# Editing a nanobody against a DUF4773 domain-containing protein

The target is a DUF4773 domain-containing protein from Cerambycidae, possibly a single domain of it.

Target sequence: MNTGKAGQRTSSRYITFNGCRCNGLQCDCCVGIDLANSPHHEVCLIIQIIPNEVTLKGTIRLDGNDIYTGQLDPSVAPVCLPPLPSVCLAINHVDLQKRQACTKLTFVVFTLVKFPCIGQQNGQLVVEANTYV

Starting nanobody, numbered sequentially along the chain: QVQLQESGGGLVQAGGSLRLSCAASERTLSTYDVGWFRQAPGREREFLAQINWSGSNTYYAESVKDRTTISRDNAKNTVYLEMNNLNADDTGIYFCAADAPFPSPSSSGYDYWGQGTQVTVSS

In silico complex, binder last:
Amino acid sequence: MNTGKAGQRTSSRYITFNGCRCNGLQCDCCVGIDLANSPHHEVCLIIQIIPNEVTLKGTIRLDGNDIYTGQLDPSVAPVCLPPLPSVCLAINHVDLQKRQACTKLTFVVFTLVKFPCIGQQNGQLVVEANTYV
Amino acid sequence: QVQLQESGGGLVQAGGSLRLSCAASERTLSTYDVGWFRQAPGREREFLAQINWSGSNTYYAESVKDRTTISRDNAKNTVYLEMNNLNADDTGIYFCAADAPFPSPSSSGYDYWGQGTQVTVSS
């Protein structure tokens, strides 16, 4: 799977993002969160094409546990992490006809990490190549 | 590049209201989250409100949430900020800012900023 096109990798004292990985109908984007005075957390966004549907399914997995699953659409509110309620995953953009989704991790309203956009190519999900250097 | 232009500033009487507009040229704002900020002389820039790209979610700074409304009209490519019951502490330069849906060189915050519009509240 092409992780070399995962977009800009960002790490800070508190946030580690190692790109997205796509395989067939699924892409996973994971980030490590290491806030001072808090345990380590890993949150993953899992985006899937569902065969014979026009939609994309999004799953948020926190420390190995799925805390949210749903169809991605423009009305979905940010999903905040229960142990870190100011830290949320939000949809930056979704286009269901193109099967394109762009998401980010935020602290309140401020972006901490933008995941690369995920799109469709030849019936499979891929990381889109648009990155800033 | 997105160029943002604020309008609607000027002199306002205490107790009055303002309505600011943020418009973009060359690119649609319909895929961007947009926020409003202000900066009083000698102070740090202060977040006021954000509306997400689809218009379905808004967030307001606690200090102004009871008197502030952010909205968007994607057909006009414009985001609005309304604020009521103004006082002297509301004097400052008001900025809109837009956050692109794709990764950017900025590690945090918003990618594009307007030049600002002055609001002065008189008693």

Every structure and binding outcome here is a computed prediction, with no affinity measurement behind it.

## Step 1: S108D and Y110F

What happens if the binder's CDR3 gains an acid and its tyrosine becomes phenylalanine? The variant is predicted to bind about as well as the template, the best design so far, which remains the starting sequence. S108 only grazes the target's T111, and D108 finds no lasting partner. Y110 brushes the target's V109 and F110, while the phenylalanine packs against target F110. The binder's G109 adds a backbone hydrogen bond to T111, to no net benefit.

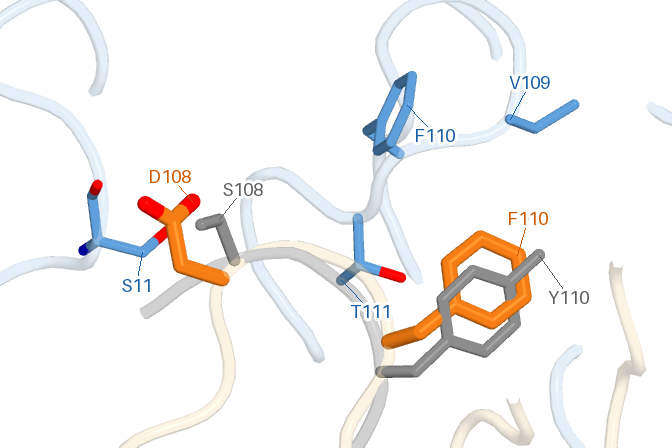
S108D and Y110F near target V109, F110 and T111, with old side chains gray, new ones orange and target residues blue, as in all close-ups. These views use one predicted model apiece and draw its polar contacts as dashes; the text counts only contacts that most of the models share.

## Step 2: D111W

Can tryptophan replace an aspartate late in CDR3? It comes out far behind in the prediction and is dropped. The binder's D111 forms a salt bridge with the target's K114, which a bulky, neutral ring cannot do. The variant has no reliable modelled pose, so blaming the lost charge or the added bulk is an inference.

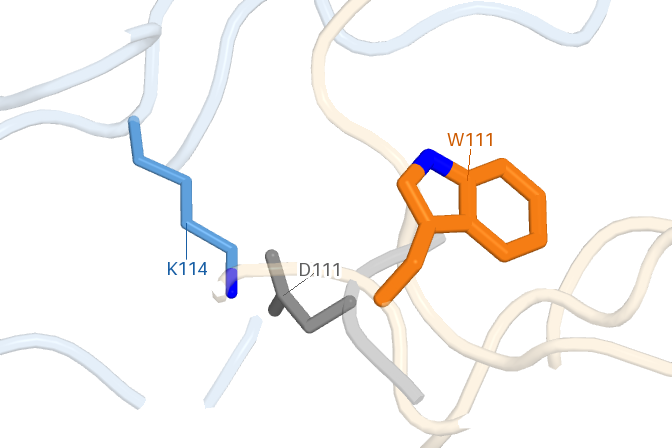
D111W with target K114.

## Step 3: D99E

Does it matter if the acid at CDR3 position 99 is one carbon longer? Predicted binding hardly moves, and the template keeps D99. Either acid forms salt bridges with the target's K104 and K114 and a hydrogen bond to its T111. Glutamate also packs against K114. Elsewhere, binder F102 gains contact with target T131 as binder F37 loses target F110. This site seems to accommodate both lengths.

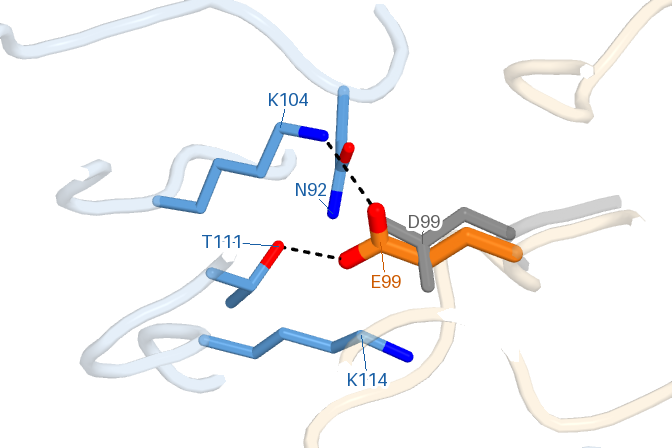
D99E with target N92, K104, T111 and K114.

## Step 4: S108T

What does an extra methyl group do at CDR3 position 108? The prediction is a draw, so serine stays. It skims the target's T111, and threonine skims both T111 and L112. As with aspartate earlier, the side chain appears too peripheral to matter.

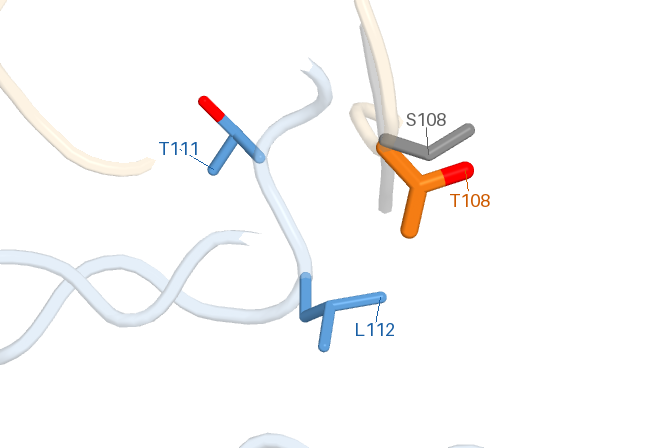
S108T with target T111 and L112.

## Step 5: P103D and Y110K

How does CDR3 take an added acid and an added base? The pair is predicted to weaken binding greatly and is discarded. In the template, P103 rests against the target's K114 and P116, and Y110 lightly meets its V109 and F110. No dependable pose emerges for the variant. Losing proline's rigidity could hurt, as could putting a charge beside hydrophobic residues, but the edits cannot be judged separately.

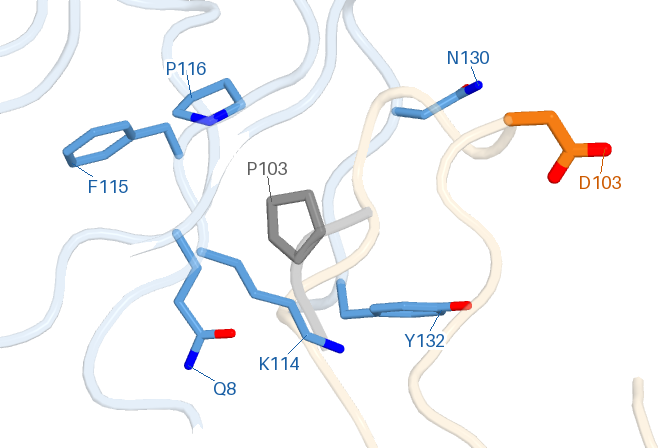
P103D, laid onto the template's pose, near target K114, F115, P116 and Y132.

## Step 6: S104M

Does a long, hydrophobic side chain suit CDR3 position 104? Predicted binding is essentially unchanged, and the edit is not kept. The binder's S104 packs against the target's Y132, whereas methionine only grazes it, so the added length apparently finds little to bury. A new contact between binder S56 and target S75 brings no overall gain.

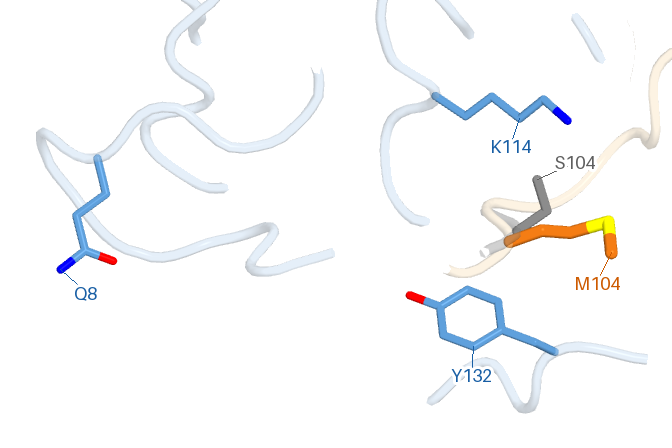
S104M with target Q8, K114 and Y132.

## Step 7: D33N

What if the aspartate in CDR1 becomes an amide? This variant falls far behind in the prediction, and D33 stays. The aspartate makes a salt bridge with the target's K104, while the asparagine variant cannot be placed with confidence. The two side chains are nearly the same size, which points to the negative charge as the thing that matters.

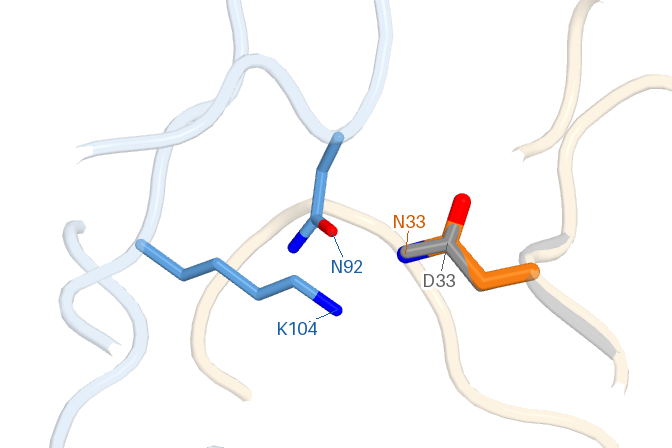
D33N, laid onto the template's pose, with target N92 and K104.

## Step 8: D33E

And what about glutamate at the same position? It is predicted to weaken binding, though less severely, and is also rejected. The salt bridge to target K104 survives, but the pose shifts. The binder's R27, P101 and P103 pick up the target's V133, Y132 and F115, respectively. Meanwhile, binder F37 leaves target F110, and binder W53 loses its hydrogen bond to the backbone of target I91. Position 33 seems to need aspartate's short reach as well as its charge.

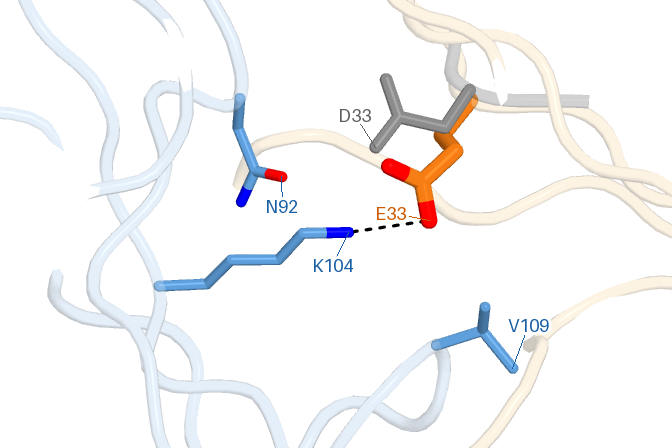
D33E with target N92, K104 and V109.

## Step 9: Q50F and F102Q

What follows if CDR2 trades glutamine for phenylalanine while CDR3 does the reverse? The pair comes out ahead in the prediction and becomes the template. The binder's Q50 packs on the target's V109 and hydrogen-bonds to its backbone. F50 retains only the packing, plausibly a good match of ring to valine, and binder Y110 now bonds to that backbone.

The binder's F102 packs on target Y132 and makes a backbone hydrogen bond to target K114. Q102 touches both only lightly, along with target N92, C117 and T131. Since the edits arrive together, neither can claim the gain alone.

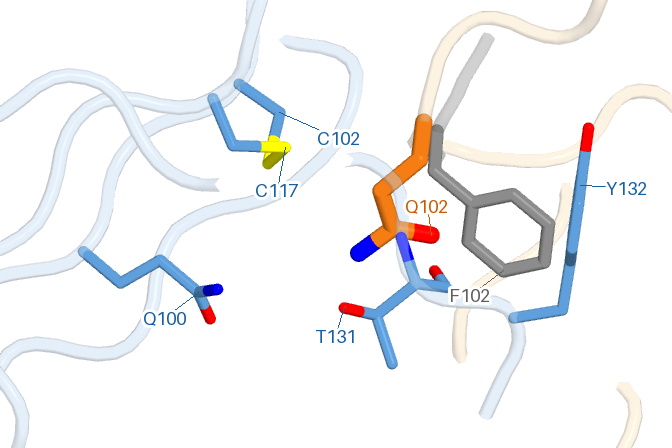
F102Q with target Q100, C102, C117, T131 and Y132.

## Step 10: D33V and F50W

How does the new template fare with valine in CDR1 and a larger ring in CDR2? It drops far behind in the prediction, so neither edit is kept. Valine cannot reproduce D33's salt bridge to target K104, and tryptophan alters the side chain that lies against target V109. With no trustworthy pose, either edit or both could be responsible.

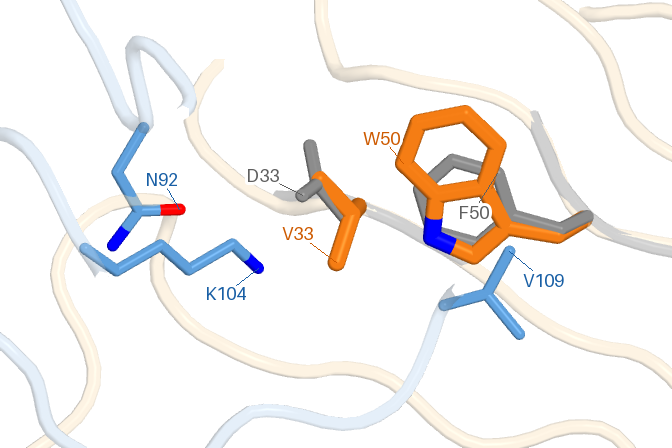
F50W and D33V, laid onto the template's pose, with target N92, K104 and V109.

## Step 11: F50W

What does the tryptophan do on its own? Even alone, it is predicted to weaken binding sharply, and F50 remains. W50 still packs against the target's V109, but hydrogen bonds disappear between binder S56 and the backbone of target P74, and between the backbone of binder A100 and target N92. The larger ring may keep the neighbouring loops from seating properly.

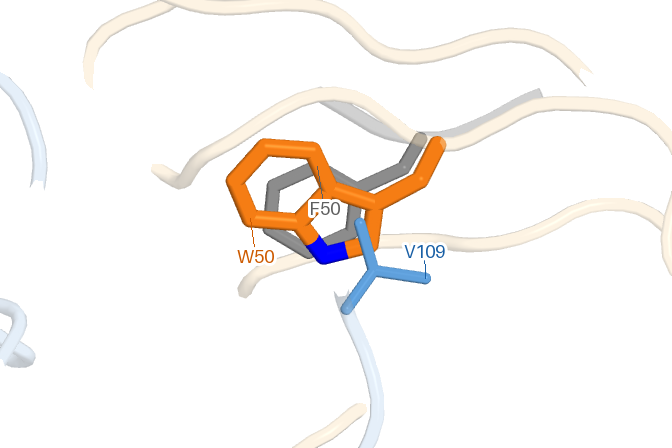
F50W with target V109.

## Step 12: S56Y

How does tyrosine compare with serine at CDR2 position 56? The edit is predicted to strengthen binding and joins the template. Serine hydrogen-bonds to the backbone of the target's P74. Tyrosine gives up that bond and packs on P74 and S75, while the binder's N57 gains a hydrogen bond to the backbone of target V76. Aromatic rings sit well against proline, so broader coverage of this loop probably explains the gain.

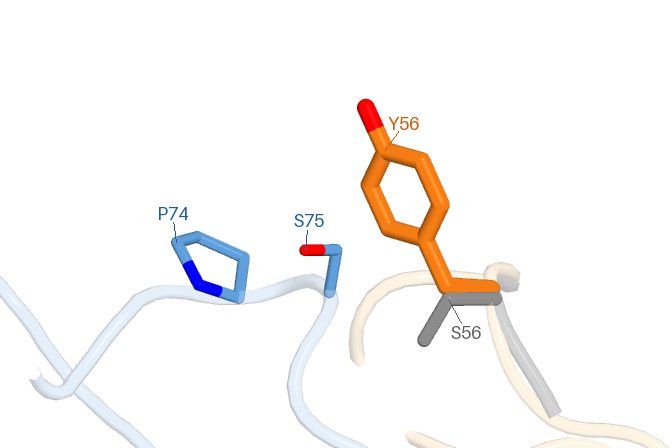
S56Y with target P74 and S75.

## Step 13: G109Y

What about tyrosine in place of a CDR3 glycine? The prediction puts it far behind, and the glycine stays. In the current template, G109 lies close enough to the target's T111 for their backbones to hydrogen-bond. The variant has no convincing pose. There may be no room for a ring, or the loop may need a bend that only glycine takes easily.

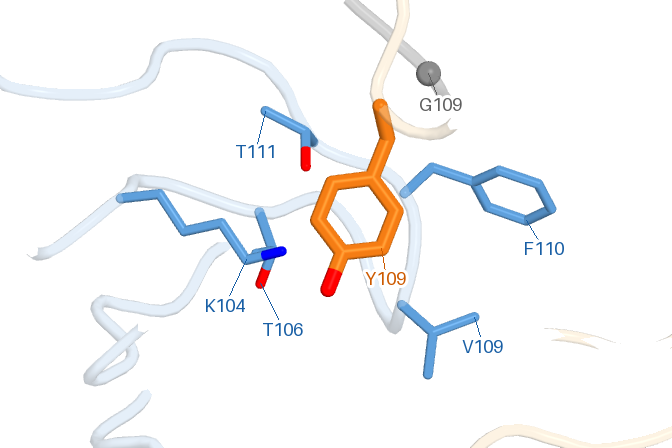
G109Y, laid onto the template's pose, near target V109, F110 and T111.

## Step 14: S107T and D111E

What comes of adding one carbon to each of two CDR3 side chains? Predicted binding weakens greatly, and the template is unchanged. The binder's S107 has no stable target contact, while D111 pairs with target K114, and the variant's pose is uncertain. Glutamate is the likelier culprit, since it could misplace that charge pair, but this step does not isolate it.

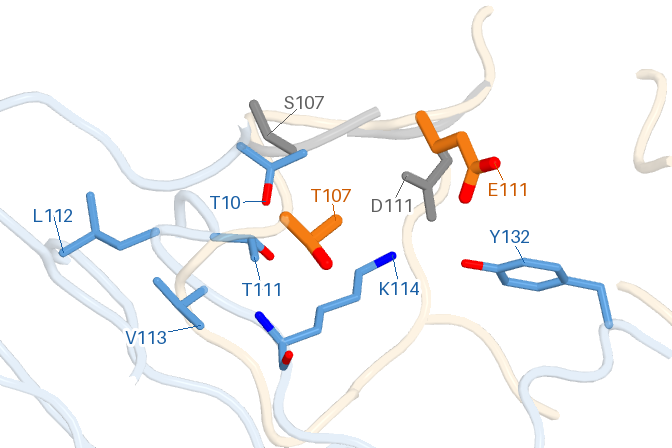
S107T and D111E, laid onto the template's pose, near target T111, L112, V113 and K114.

## Step 15: A100G

What happens when CDR3 position 100 loses its methyl group? Glycine comes out ahead in the prediction and is carried forward. In the template, A100 makes backbone hydrogen bonds to the target's N92 and K114 and packs on its Y132. G100 keeps the bonds without the packing. Binder P101 also loses its backbone bond to N92, and binder P103 stops packing on target K114 and F115. These losses do not explain the gain, though glycine may let the loop settle with less strain.

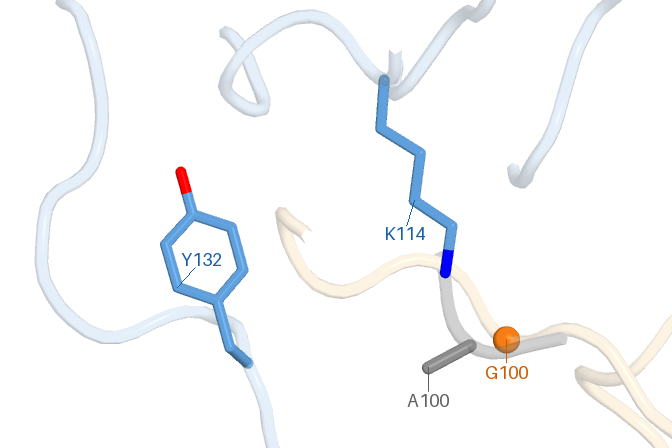
A100G with target K114 and Y132.

## Step 16: S104N

Does an amide make a difference at CDR3 position 104? The two designs finish about level in the prediction, so serine is retained. By now S104 only brushes the target's K114, and asparagine brushes K114 and Y132. Like methionine before it, it seems to find no firm partner.

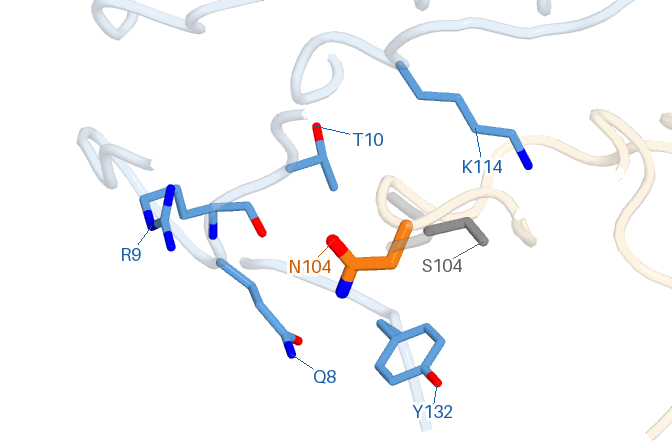
S104N near target K114 and Y132.

## Step 17: P101R and P103L

Can arginine and leucine stand in for two CDR3 prolines? This pair is predicted to weaken binding heavily and is set aside. The binder's P101 packs on the target's C102, and P103 grazes its K114 and Y132. The variant yields no reliable pose. The prolines may hold the loop in shape, and arginine may be repelled by the target's lysines, but neither explanation is tested alone.

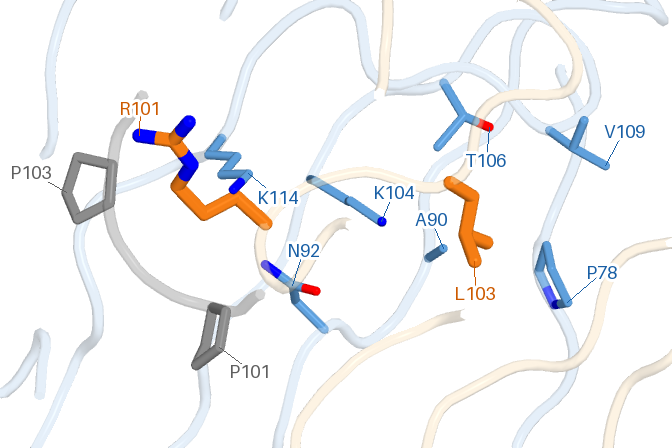
P101R and P103L, laid onto the template's pose, near target N92, K104 and K114.

## Step 18: S107D

What does a negative charge do at CDR3 position 107? The prediction shows no real change, and the template stands. Neither serine nor aspartate holds a contact with the target, which suggests that an acid adds little without a well-placed partner.

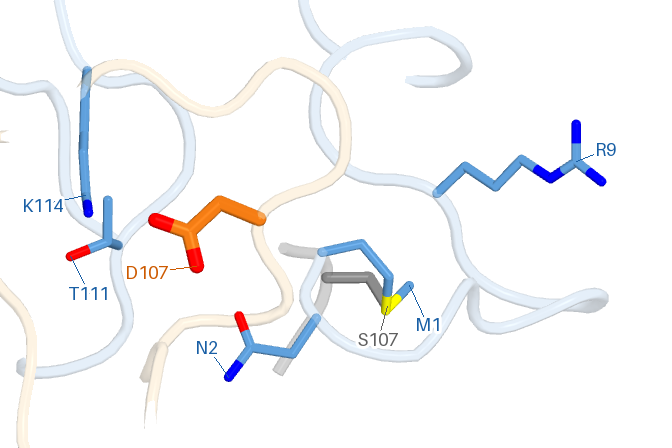
S107D with target R9, T111 and K114.

## The resulting design and what this target wants

The best design overall carries Q50F, S56Y, A100G and F102Q. It comes out far ahead of the starting nanobody in the prediction, and its interface is modelled with confidence.

Final sequence: QVQLQESGGGLVQAGGSLRLSCAASERTLSTYDVGWFRQAPGREREFLAFINWSGYNTYYAESVKDRTTISRDNAKNTVYLEMNNLNADDTGIYFCAADGPQPSPSSSGYDYWGQGTQVTVSS

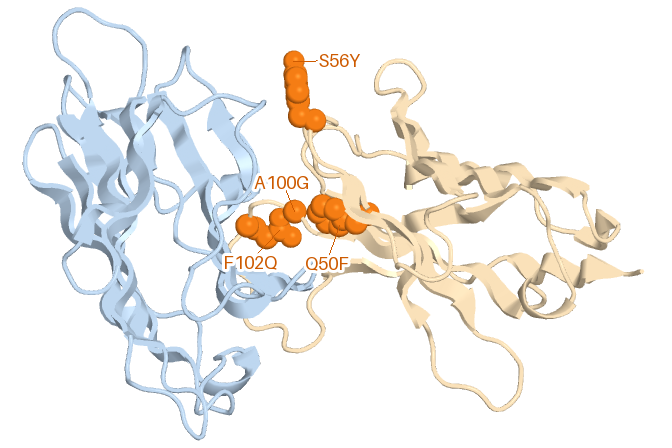
The whole final complex, with the target pale blue, the binder pale orange and side chains that differ from the start as orange spheres.

The predictions favor acids facing the target's K104 and K114. That means aspartate at binder position 33, either acid at 99, and keeping aspartate at 111.

They also favor aromatic cover for the target's V108, V109 and F110, supplied by the binder's F37, F47, F50, Y59 and Y110. Around target P74, the binder's Y56 adds packing beside the hydrogen bonds of S54 and N57. Binder W53, never edited, spans P74 and the target strand from I91 to V94.

In CDR3, the predictions favor glycine at 100 and 109, where the backbone does the bonding. Q102, adopted together with F50, ends up packing on target Y132, with its backbone bonded to target K114. Binder positions 104, 107 and 108 accept some changes without predicted benefit.

The changes to avoid are neutralizing or lengthening D33 and placing large rings at binder positions 109 or 111, or tryptophan at 50. Replacing P101 or P103 also looks risky, although that evidence comes only from paired edits.